# Nanobody design against a Vibrio DOPA 4,5-dioxygenase

The target is DOPA 4,5-dioxygenase from a Vibrio bacterium, possibly a single domain of the enzyme: MSLTSKIVHAERRYSVKEHEVKKRRLTISQHHKPNRHIMFHAHVYFPLKNIAQAEELKNRINAERRDVLTVFPLNMGLVGPHKMPMFEVHFANDDKGFTQWLNQARGDFPVLIHPIGDNDLIDHTEHAVWLGRELGVFEDKLS

The starting binder is a nanobody (VHH) of 113 residues: DVQLQASGGGSVQAGGSLRLSCVASQNISNFPDMGWYRQVPGSQRERVALIGPVWSRIAGSVEGRFTISRDNAKNSIYLQMNNLKPEDSAVYYCRARLDGPYWGQGTQVTVSS

Computed backbone of the complex, before any changes:
């Protein structure tokens, strides 16, 4: 499956989820103009032997991607549901091509991209997109 | 380790308001997110609100009635709960995410008809 297909699929899945949210809002008789404050997290995984390369990528995101909201420090241990060391990036939308840029910039680092929805487990599984190797997550950490 | 102290729960009549507070034991500026969850006995915890450094999200079931805010100077987050309904009755938990999830002990909210 090509990268373009994975990105399009992720965007379609999120759009379906946003549609379901809009239906709930309409049933409460509110004005139904679209509210597209869509939030995503990207997790960039790295082996400990590649900390320098991970730090460089983190610094490139900060320097080159003004459309990113926040880039967090490297986590050297395993945190939460994540199966490798990682750093986290928050962004609102992909209108400026951040996910495609990240796929080219990441090298061999796997990346998990997921929306912020109502359920952490669904966000990290059914609505998630992986760039590179799909590691999965420790699902028990998401209940 | 991060300790979280939740407070501000209590009993109110339907239509009333409460403000929950959660104080962290350390600086929260670098926390990727903090939030409020609620739980009724026999059910799974439900996310009510989530707040990051520059963004926030309210669950659809309480949108328009609840507001979350963050005060880094006080290492605190708040949940303003307006127009409370009996179905909002639950134990409300503060959660913070850093090197792992951290949970407060919870504060009971009870809304009478």
């Amino acid at each position: 499956m090509s990268l373009t297909s994975k990105i399009v699929h992720a965007e379609r899945r999120y759009s379906v989820k946003e549609h379901e949210v809009k239906k709930r809002r309409l049933t409460i008789s509110q004005h139904h103009k679209p509210n597209r404050h869509i939030m995503f997290h990207a997790h960039v995984y790295f082996p400990l032997k590649n900390i320098a390369q991970a730090e460089e990528l983190k610094n490139r995101i900060n320097a080159e991607r003004r459309d990113v909201l926040t880039v967090f420090p490297l986590n050297m241990g395993l945190v939460g549901p994540h199966k490798m060391p990682m750093f986290e990036v928050h962004f609102a939308n992909d209108d400026k091509g951040f996910t495609q840029w990240l796929n080219q910039a990441r090298g061999d680092f796997p990346v998990l991209i997921h929306p912020i929805g109502d359920n952490d487990l669904i966000d990290h599984t059914e609505h998630a997109v992986w760039l590179g190797r799909e590691l999965g997550v420790f699902e028990d950490k998401l209940s | 380790d991060v300790q979280l102290q939740a407070s501000g729960g209590g009993s109110v009549q339907a239509g009333g308001s409460l403000r929950l507070s959660c104080v962290a034991s350390q600086n929260i500026s670098n926390f990727p997110d903090m939030g409020w969850y609620r739980q009724v006995p026999g059910s799974q915890r439900e996310r009510v609100a989530l707040i990051g450094p520059v963004w926030s999200r309210i669950a659809g079931s309480v949108e328009g009635r609840f507001t979350i805010s963050r005060d880094n100077a006080k290492n605190s987050i708040y949940l303003q709960m307006n127009n409370l309904k009996p179905e909002d009755s639950a134990v409300y938990y503060c959660r913070a995410r850093l090197d792992g999830p951290y949970w407060g002990q919870g504060t009971q909210v009870t809304v009478s008809s």

The site runs across target strands carrying His41, Leu69, Phe72, Glu88 and His90, and extends to an acidic stretch formed by loop residue Asp118 and helix residues Asp120 and Asp123. The binder's CDR1 and CDR2 cover the strands, with Pro32 and Pro53 on the target's Phe72, and Trp55 against its Met39, His41 and His90. Binder Arg47 and Arg57 face the acidic stretch, while Arg97 in CDR3 pairs with target Glu88. Numbering runs sequentially along each chain, without an antibody scheme.

All structures here are generated by a model, and all effects on binding are computed from them, not measured. Each variant is compared with the working design, the best one up to that point.

## The CDR3 edge and the Phe72 patch

Leu98→Phe in the binder's CDR3 is predicted to be tolerated, with no clear gain or loss. The leucine only grazes target Val79, and the phenylalanine only grazes target Asn75. The pose shifts and binder Pro32 picks up contact with target Glu88, but the larger ring finds little to lie against. The working design keeps Leu98.

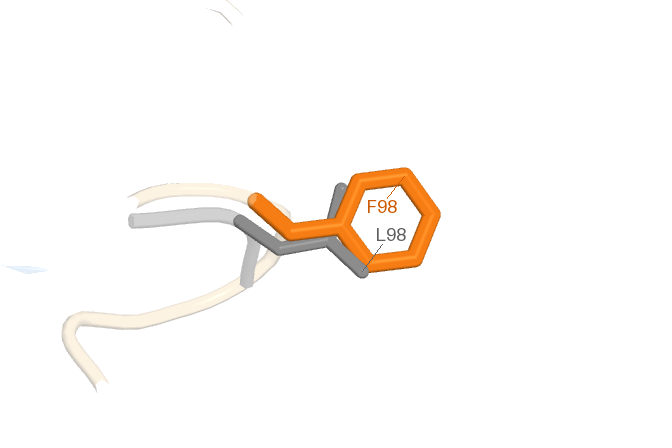
Leu98→Phe, with the old side chain in gray and the new one in orange; target residues, blue in these close-ups, are too distant to be drawn here. Here and below, any dashes link polar atoms that lie close in one sampled model; a bond that most other predictions lack is treated as absent in the text.

Pro32→Leu in CDR1 is predicted to weaken binding. The proline rests against target Phe72, whereas with leucine the model cannot place the binder confidently. Leucine is also nonpolar, so the loss may reflect proline's compact shape or its restraint on the loop backbone.

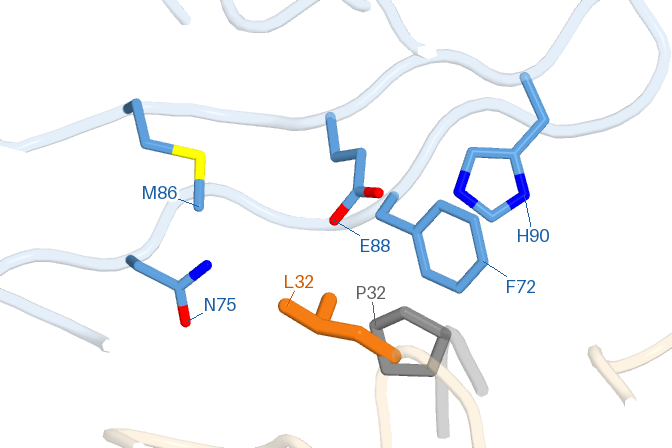
Pro32→Leu beside target Phe72, Asn75, Met86, Glu88 and His90.

With Pro32→Thr, the binder is less likely to bind, by the model. No reliable pose remains to show what becomes of the Phe72 contact. Since a small polar residue and a larger nonpolar one both fare poorly, the proline ring itself probably matters, and it stays.

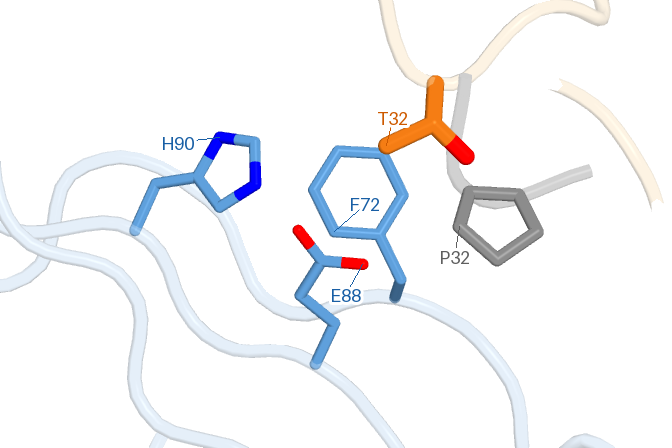
Pro32→Thr beside target Phe72, Glu88 and His90.

## CDR2 and the flanking loops

The combination of Arg57→Ser, Asp99→Ser and Gly100→Ser is predicted to be damaging. Binder Arg57 lies against target Ile116, hydrogen-bonds to its backbone and forms a salt bridge with Asp118, while binder Asp99 and Gly100 merely skim the target's Val79–Gly80 loop. The variant has no dependable pose. Serine's lack of reach and charge at 57 is a plausible cause, though the CDR3 swaps may contribute.

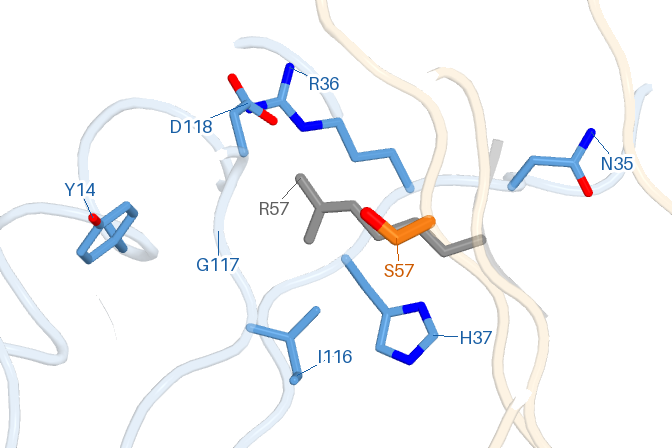
Arg57→Ser near target Arg36, Ile116, Gly117 and Asp118.

Asp33→Ser, Arg57→Lys and Arg95→Glu together are predicted to weaken binding. Binder Asp33 sits close to the like-charged target Glu88, so removing its charge might be expected to help, yet the model finds no convincing placement. Lysine lacks arginine's broad hydrogen-bonding head, and glutamate at 95 puts an acid where the binder brushes target Asp120. Any of the three could be responsible.

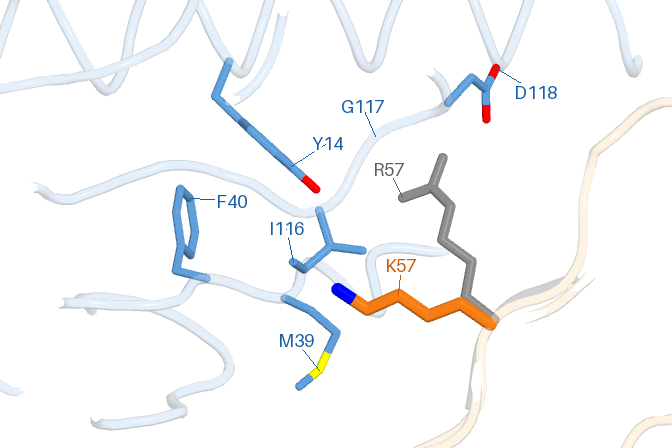
Arg57→Lys, with the variant laid onto the earlier design's pose, near target Met39, Ile116, Gly117 and Asp118.

A variant carrying Pro53→Arg, Arg57→Lys and Asp99→Gly is less likely to bind, by the model. It replaces the binder proline on target Phe72 with a long, charged side chain, alters the partner of target Asp118 and loosens the CDR3 backbone. Its pose is uncertain. Arg57→Lys again has company, so its own effect is unknown.

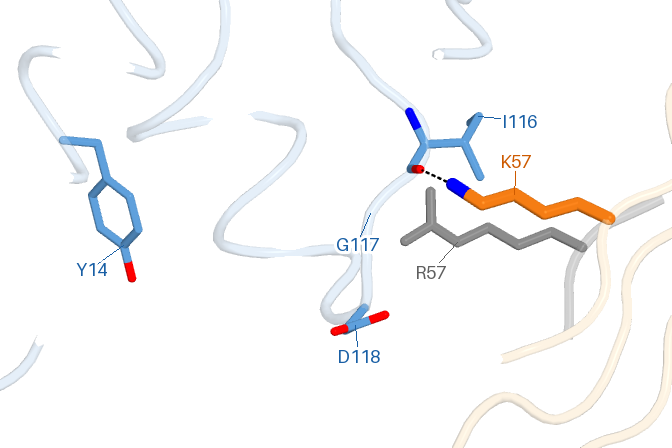
Arg57→Lys near target Tyr14, Ile116, Gly117 and Asp118.

Pro53→Tyr alone is predicted to be damaging. An aromatic ring could in principle stack on target Phe72, but the proline's contact gives way to a complex the model cannot settle. As at binder position 32, a compact residue that fixes the backbone seems to suit this patch.

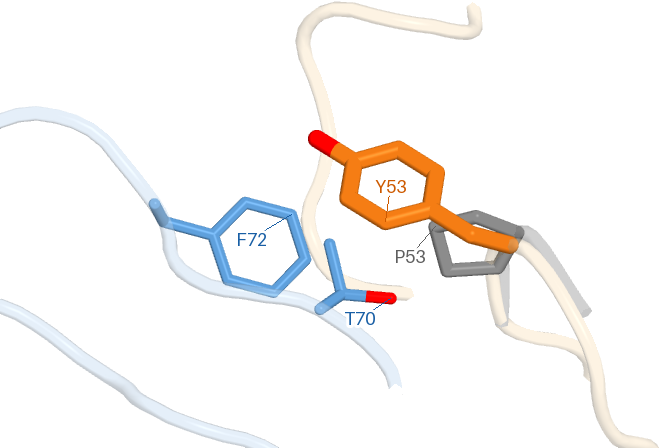
Pro53→Tyr, with the variant laid onto the earlier design's pose, beside target Thr70 and Phe72.

## CDR1 and CDR3 around Glu88 and the Val79 loop

Making Asn30→Leu, Asp33→Glu and Asp99→Ser at once is predicted to weaken binding. Binder Asn30 has only slight contact with target Phe72, as does binder Asp99 with target Val79 and Gly80. The longer acid at 33 may push its charge closer to target Glu88, but with no trustworthy pose and three swaps, that remains a guess.

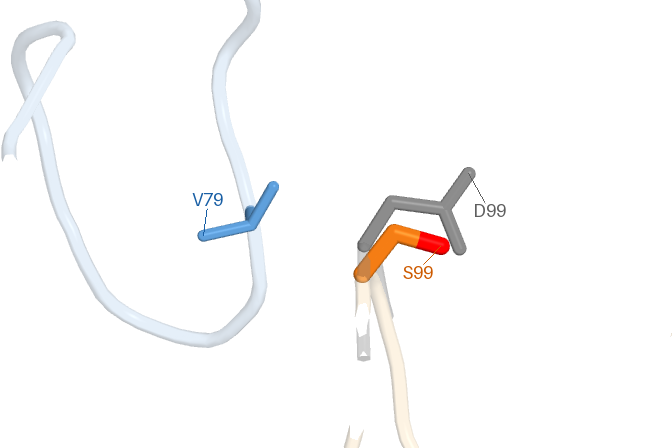
Asp99→Ser near target Val79.

Arg97→Gln, Asp99→Asn and Gly100→Pro leave the binder less likely to bind, by the model. Glutamine cannot reproduce the salt bridge from binder Arg97 to target Glu88, and proline restricts a flexible CDR3 position beside target Gly80. Either could explain why the binder no longer docks convincingly. The working design is still the starting sequence.

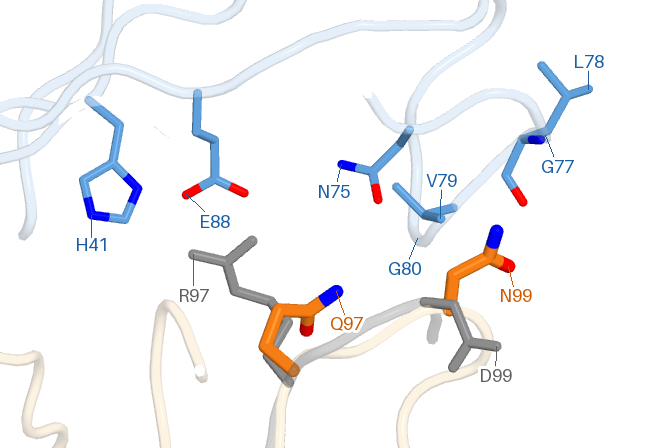
Arg97→Gln and Asp99→Asn near target His41, Asn75, Val79, Gly80 and Glu88.

Pro101→Val in CDR3 is predicted to strengthen binding greatly. The proline has no consistent contact with the target, and the valine only brushes target Gly80. Binder Pro32 gains contact with target Glu88, but that also happens with Leu98→Phe, to no benefit. These contacts do not account for the size of the gain; releasing the proline's restraint may let CDR3 sit better.

This variant becomes the working design. In its pose, binder Arg97 also lies against target Val79, and binder Asp33 lightly touches target His41, without the close approach to Glu88.

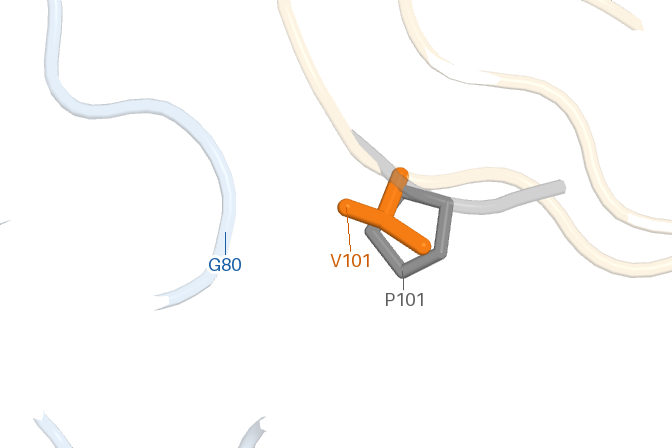
Pro101→Val beside target Gly80.

Phe31→Tyr in CDR1 is predicted to be very damaging. Both rings make only glancing contact with target Phe72, so the interface offers no explanation. The added hydroxyl may disturb how CDR1 folds against the rest of the nanobody. Phe31 is kept.

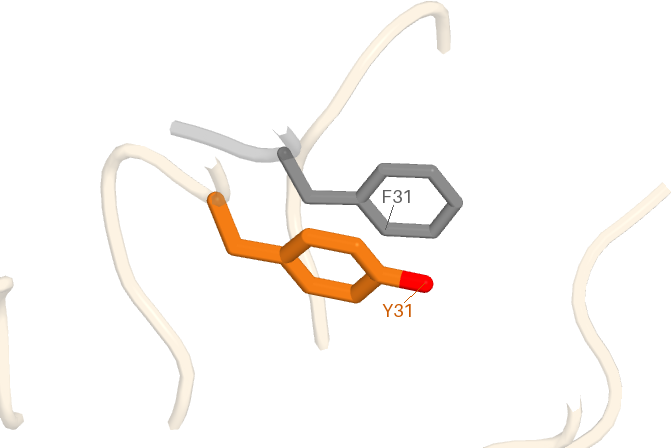
Phe31→Tyr, with no target residue close enough to be drawn.

With Asp33→Leu, the binder is much less likely to bind, by the model. The aspartate's contact with target His41 is slight, yet the leucine variant has no reliable pose. A bulkier nonpolar group may be ill suited to these polar surroundings, or the aspartate may help organize the binder's own loops.

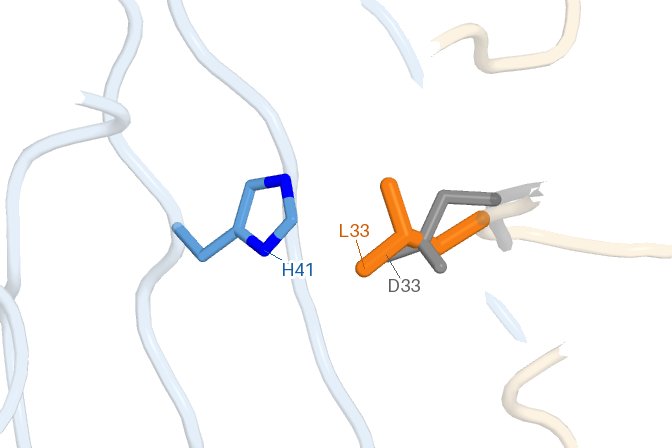
Asp33→Leu, with the variant laid onto the earlier design's pose, near target His41.

Phe31→Ser, Ile58→Gln and Arg97→Asn together are predicted to weaken binding sharply. Binder Phe31 and Ile58 only graze target Phe72 and Asn35, respectively, whereas Arg97 supplies the Glu88 salt bridge and the Val79 contact. Asparagine is too short and lacks the charge to do the same. The model cannot place this variant with confidence, but position 31 is also sensitive, so the loss cannot be assigned to 97 alone.

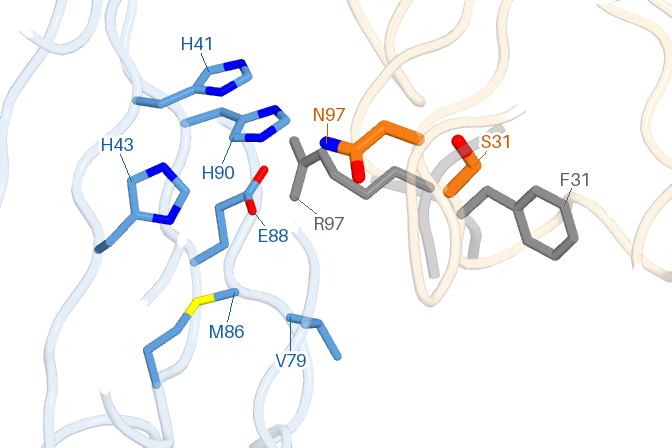
Arg97→Asn and Phe31→Ser, with target His41, His43, Val79, Met86, Glu88 and His90.

Arg97→Lys is predicted to be tolerated, leaving binding about the same. Lysine preserves both the contact with target Val79 and the salt bridge to Glu88, although binder Asp33 comes close to that glutamate again. A long aliphatic stem with a positive tip appears sufficient here. With no clear gain, the working design retains arginine.

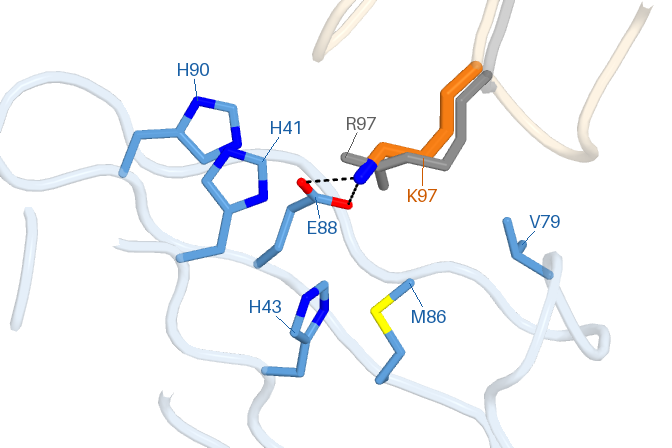
Arg97→Lys among target His41, His43, Val79, Met86, Glu88 and His90.

Arg97→Tyr is predicted to be severely damaging. Tyrosine offers nonpolar surface for target Val79 but no charge for Glu88, and the pose becomes uncertain. Set beside the lysine result, this suggests that the position needs a positive charge, a slim and flexible side chain, or both.

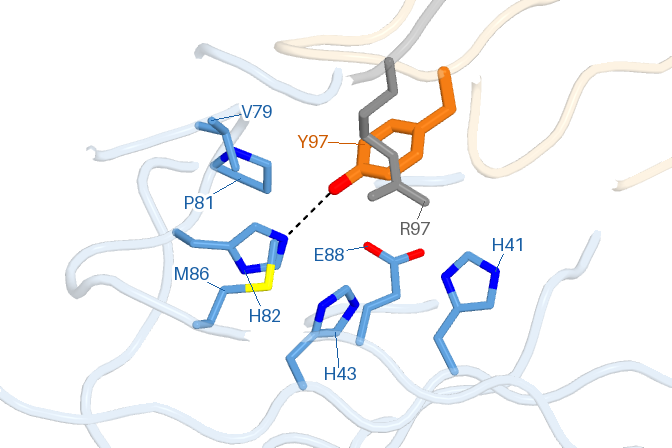
Arg97→Tyr among target His41, His43, Val79, His82, Met86 and Glu88.

## The Ile116–Asp120 stretch and neighboring contacts

Val54→Leu, Arg57→His and Asp99→Asn make the binder much more likely to bind, by the model. Leucine keeps the contact of binder position 54 with target Leu69, and Asn99 skims target Asn75, Leu78 and Val79 just as the aspartate does. The visible change is at 57. In the working design, the arginine by now only rests on target Ile116; histidine lies against Ile116 and Gly117 and hydrogen-bonds to the Gly117 backbone and to Asp118. Elsewhere, binder Arg47 gains contact with Asp118, and binder Arg95 forms a salt bridge with Asp120.

The compact, polar ring may let the binder settle closer to this acidic stretch, though no variant isolates its contribution. All three swaps enter the working design.

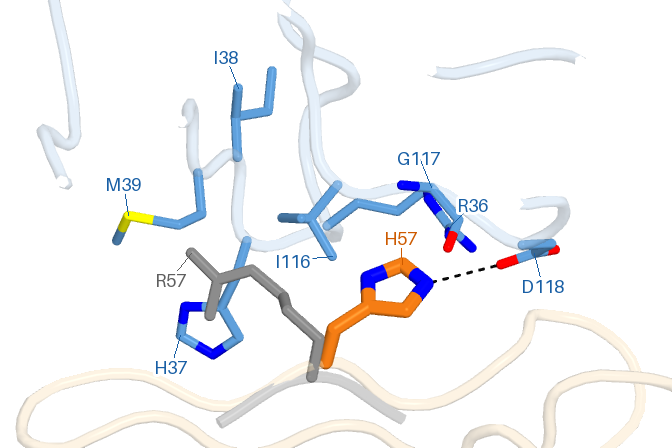
Arg57→His near target Arg36, Met39, Ile116, Gly117 and Asp118.

Asp33→Gly is predicted to weaken binding greatly. The aspartate still only grazes target His41, but without it the model finds no settled pose. Since both leucine and glycine fare badly, excess bulk cannot be the whole explanation. A role for the aspartate in shaping the binder's loops would fit both results.

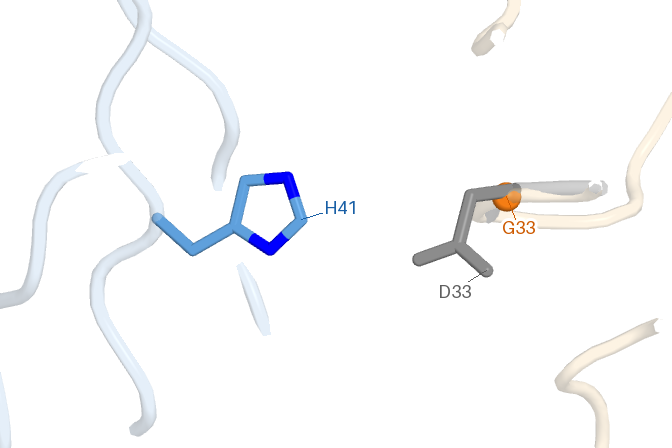
Asp33→Gly, with the variant laid onto the earlier design's pose, near target His41.

Ile58→Pro, Arg95→Val and Leu98→Ile are together predicted to be highly damaging. Valine cannot keep the salt bridge from binder position 95 to target Asp120. Binder Ile58 only brushes target Asp118, but proline could bend the backbone right beside His57. Binder Leu98 has just slight contact with target Asn75 and Val79. The variant lacks a dependable pose, and the effects cannot be separated.

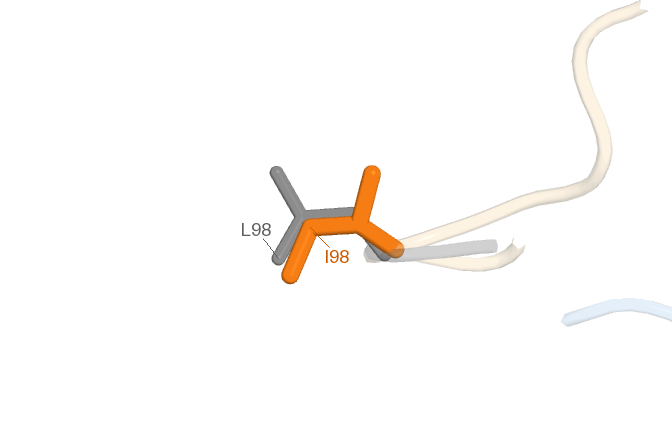
Leu98→Ile, with the variant laid onto the earlier design's pose and no target residue close enough to be drawn.

## The complete interface

The best design overall carries Val54→Leu, Arg57→His, Asp99→Asn and Pro101→Val. By the model, it is far more likely to bind than the starting nanobody, and its interface is predicted with confidence.

Its sequence is: DVQLQASGGGSVQAGGSLRLSCVASQNISNFPDMGWYRQVPGSQRERVALIGPLWSHIAGSVEGRFTISRDNAKNSIYLQMNNLKPEDSAVYYCRARLNGVYWGQGTQVTVSS

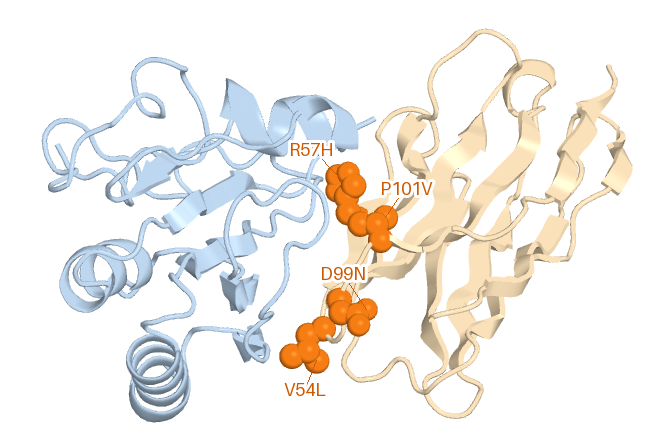
The whole final complex, with the target in pale blue, the binder in pale orange and the side chains that differ from the start as orange spheres.

## What the target asks of a binder

On the strands, the predictions favor compact prolines at binder positions 32 and 53 against target Phe72, and an aliphatic residue at 54 on Leu69. Binder Trp55 spans target Met39, His41, His90 and Ile116 and hydrogen-bonds to His90, though no variant tests it. Binder position 97 suits arginine or lysine, either of which can reach target Glu88.

Along the acidic stretch, the predictions favor positive charges and hydrogen-bond donors. Binder Arg47 pairs with target Asp120 and Asp123, Arg95 pairs with Asp120, and His57 bonds to Gly117 and Asp118. The support for histidine comes only in combination with Leu54 and Asn99. Like Arg47, several other contributors are never swapped: binder Tyr37 hydrogen-bonds to target Asp120, the Gly60 backbone bonds to Asp118, Leu50 rests on Ile116, and Glu63 pairs with Arg36.

In CDR3, the predictions prefer valine to proline at 101, while a larger ring at 98 adds nothing. They argue against replacing the prolines on Phe72, giving up the positive side chain at 97, or treating binder Phe31 and Asp33 as free positions, since both are sensitive despite their faint contact with the target.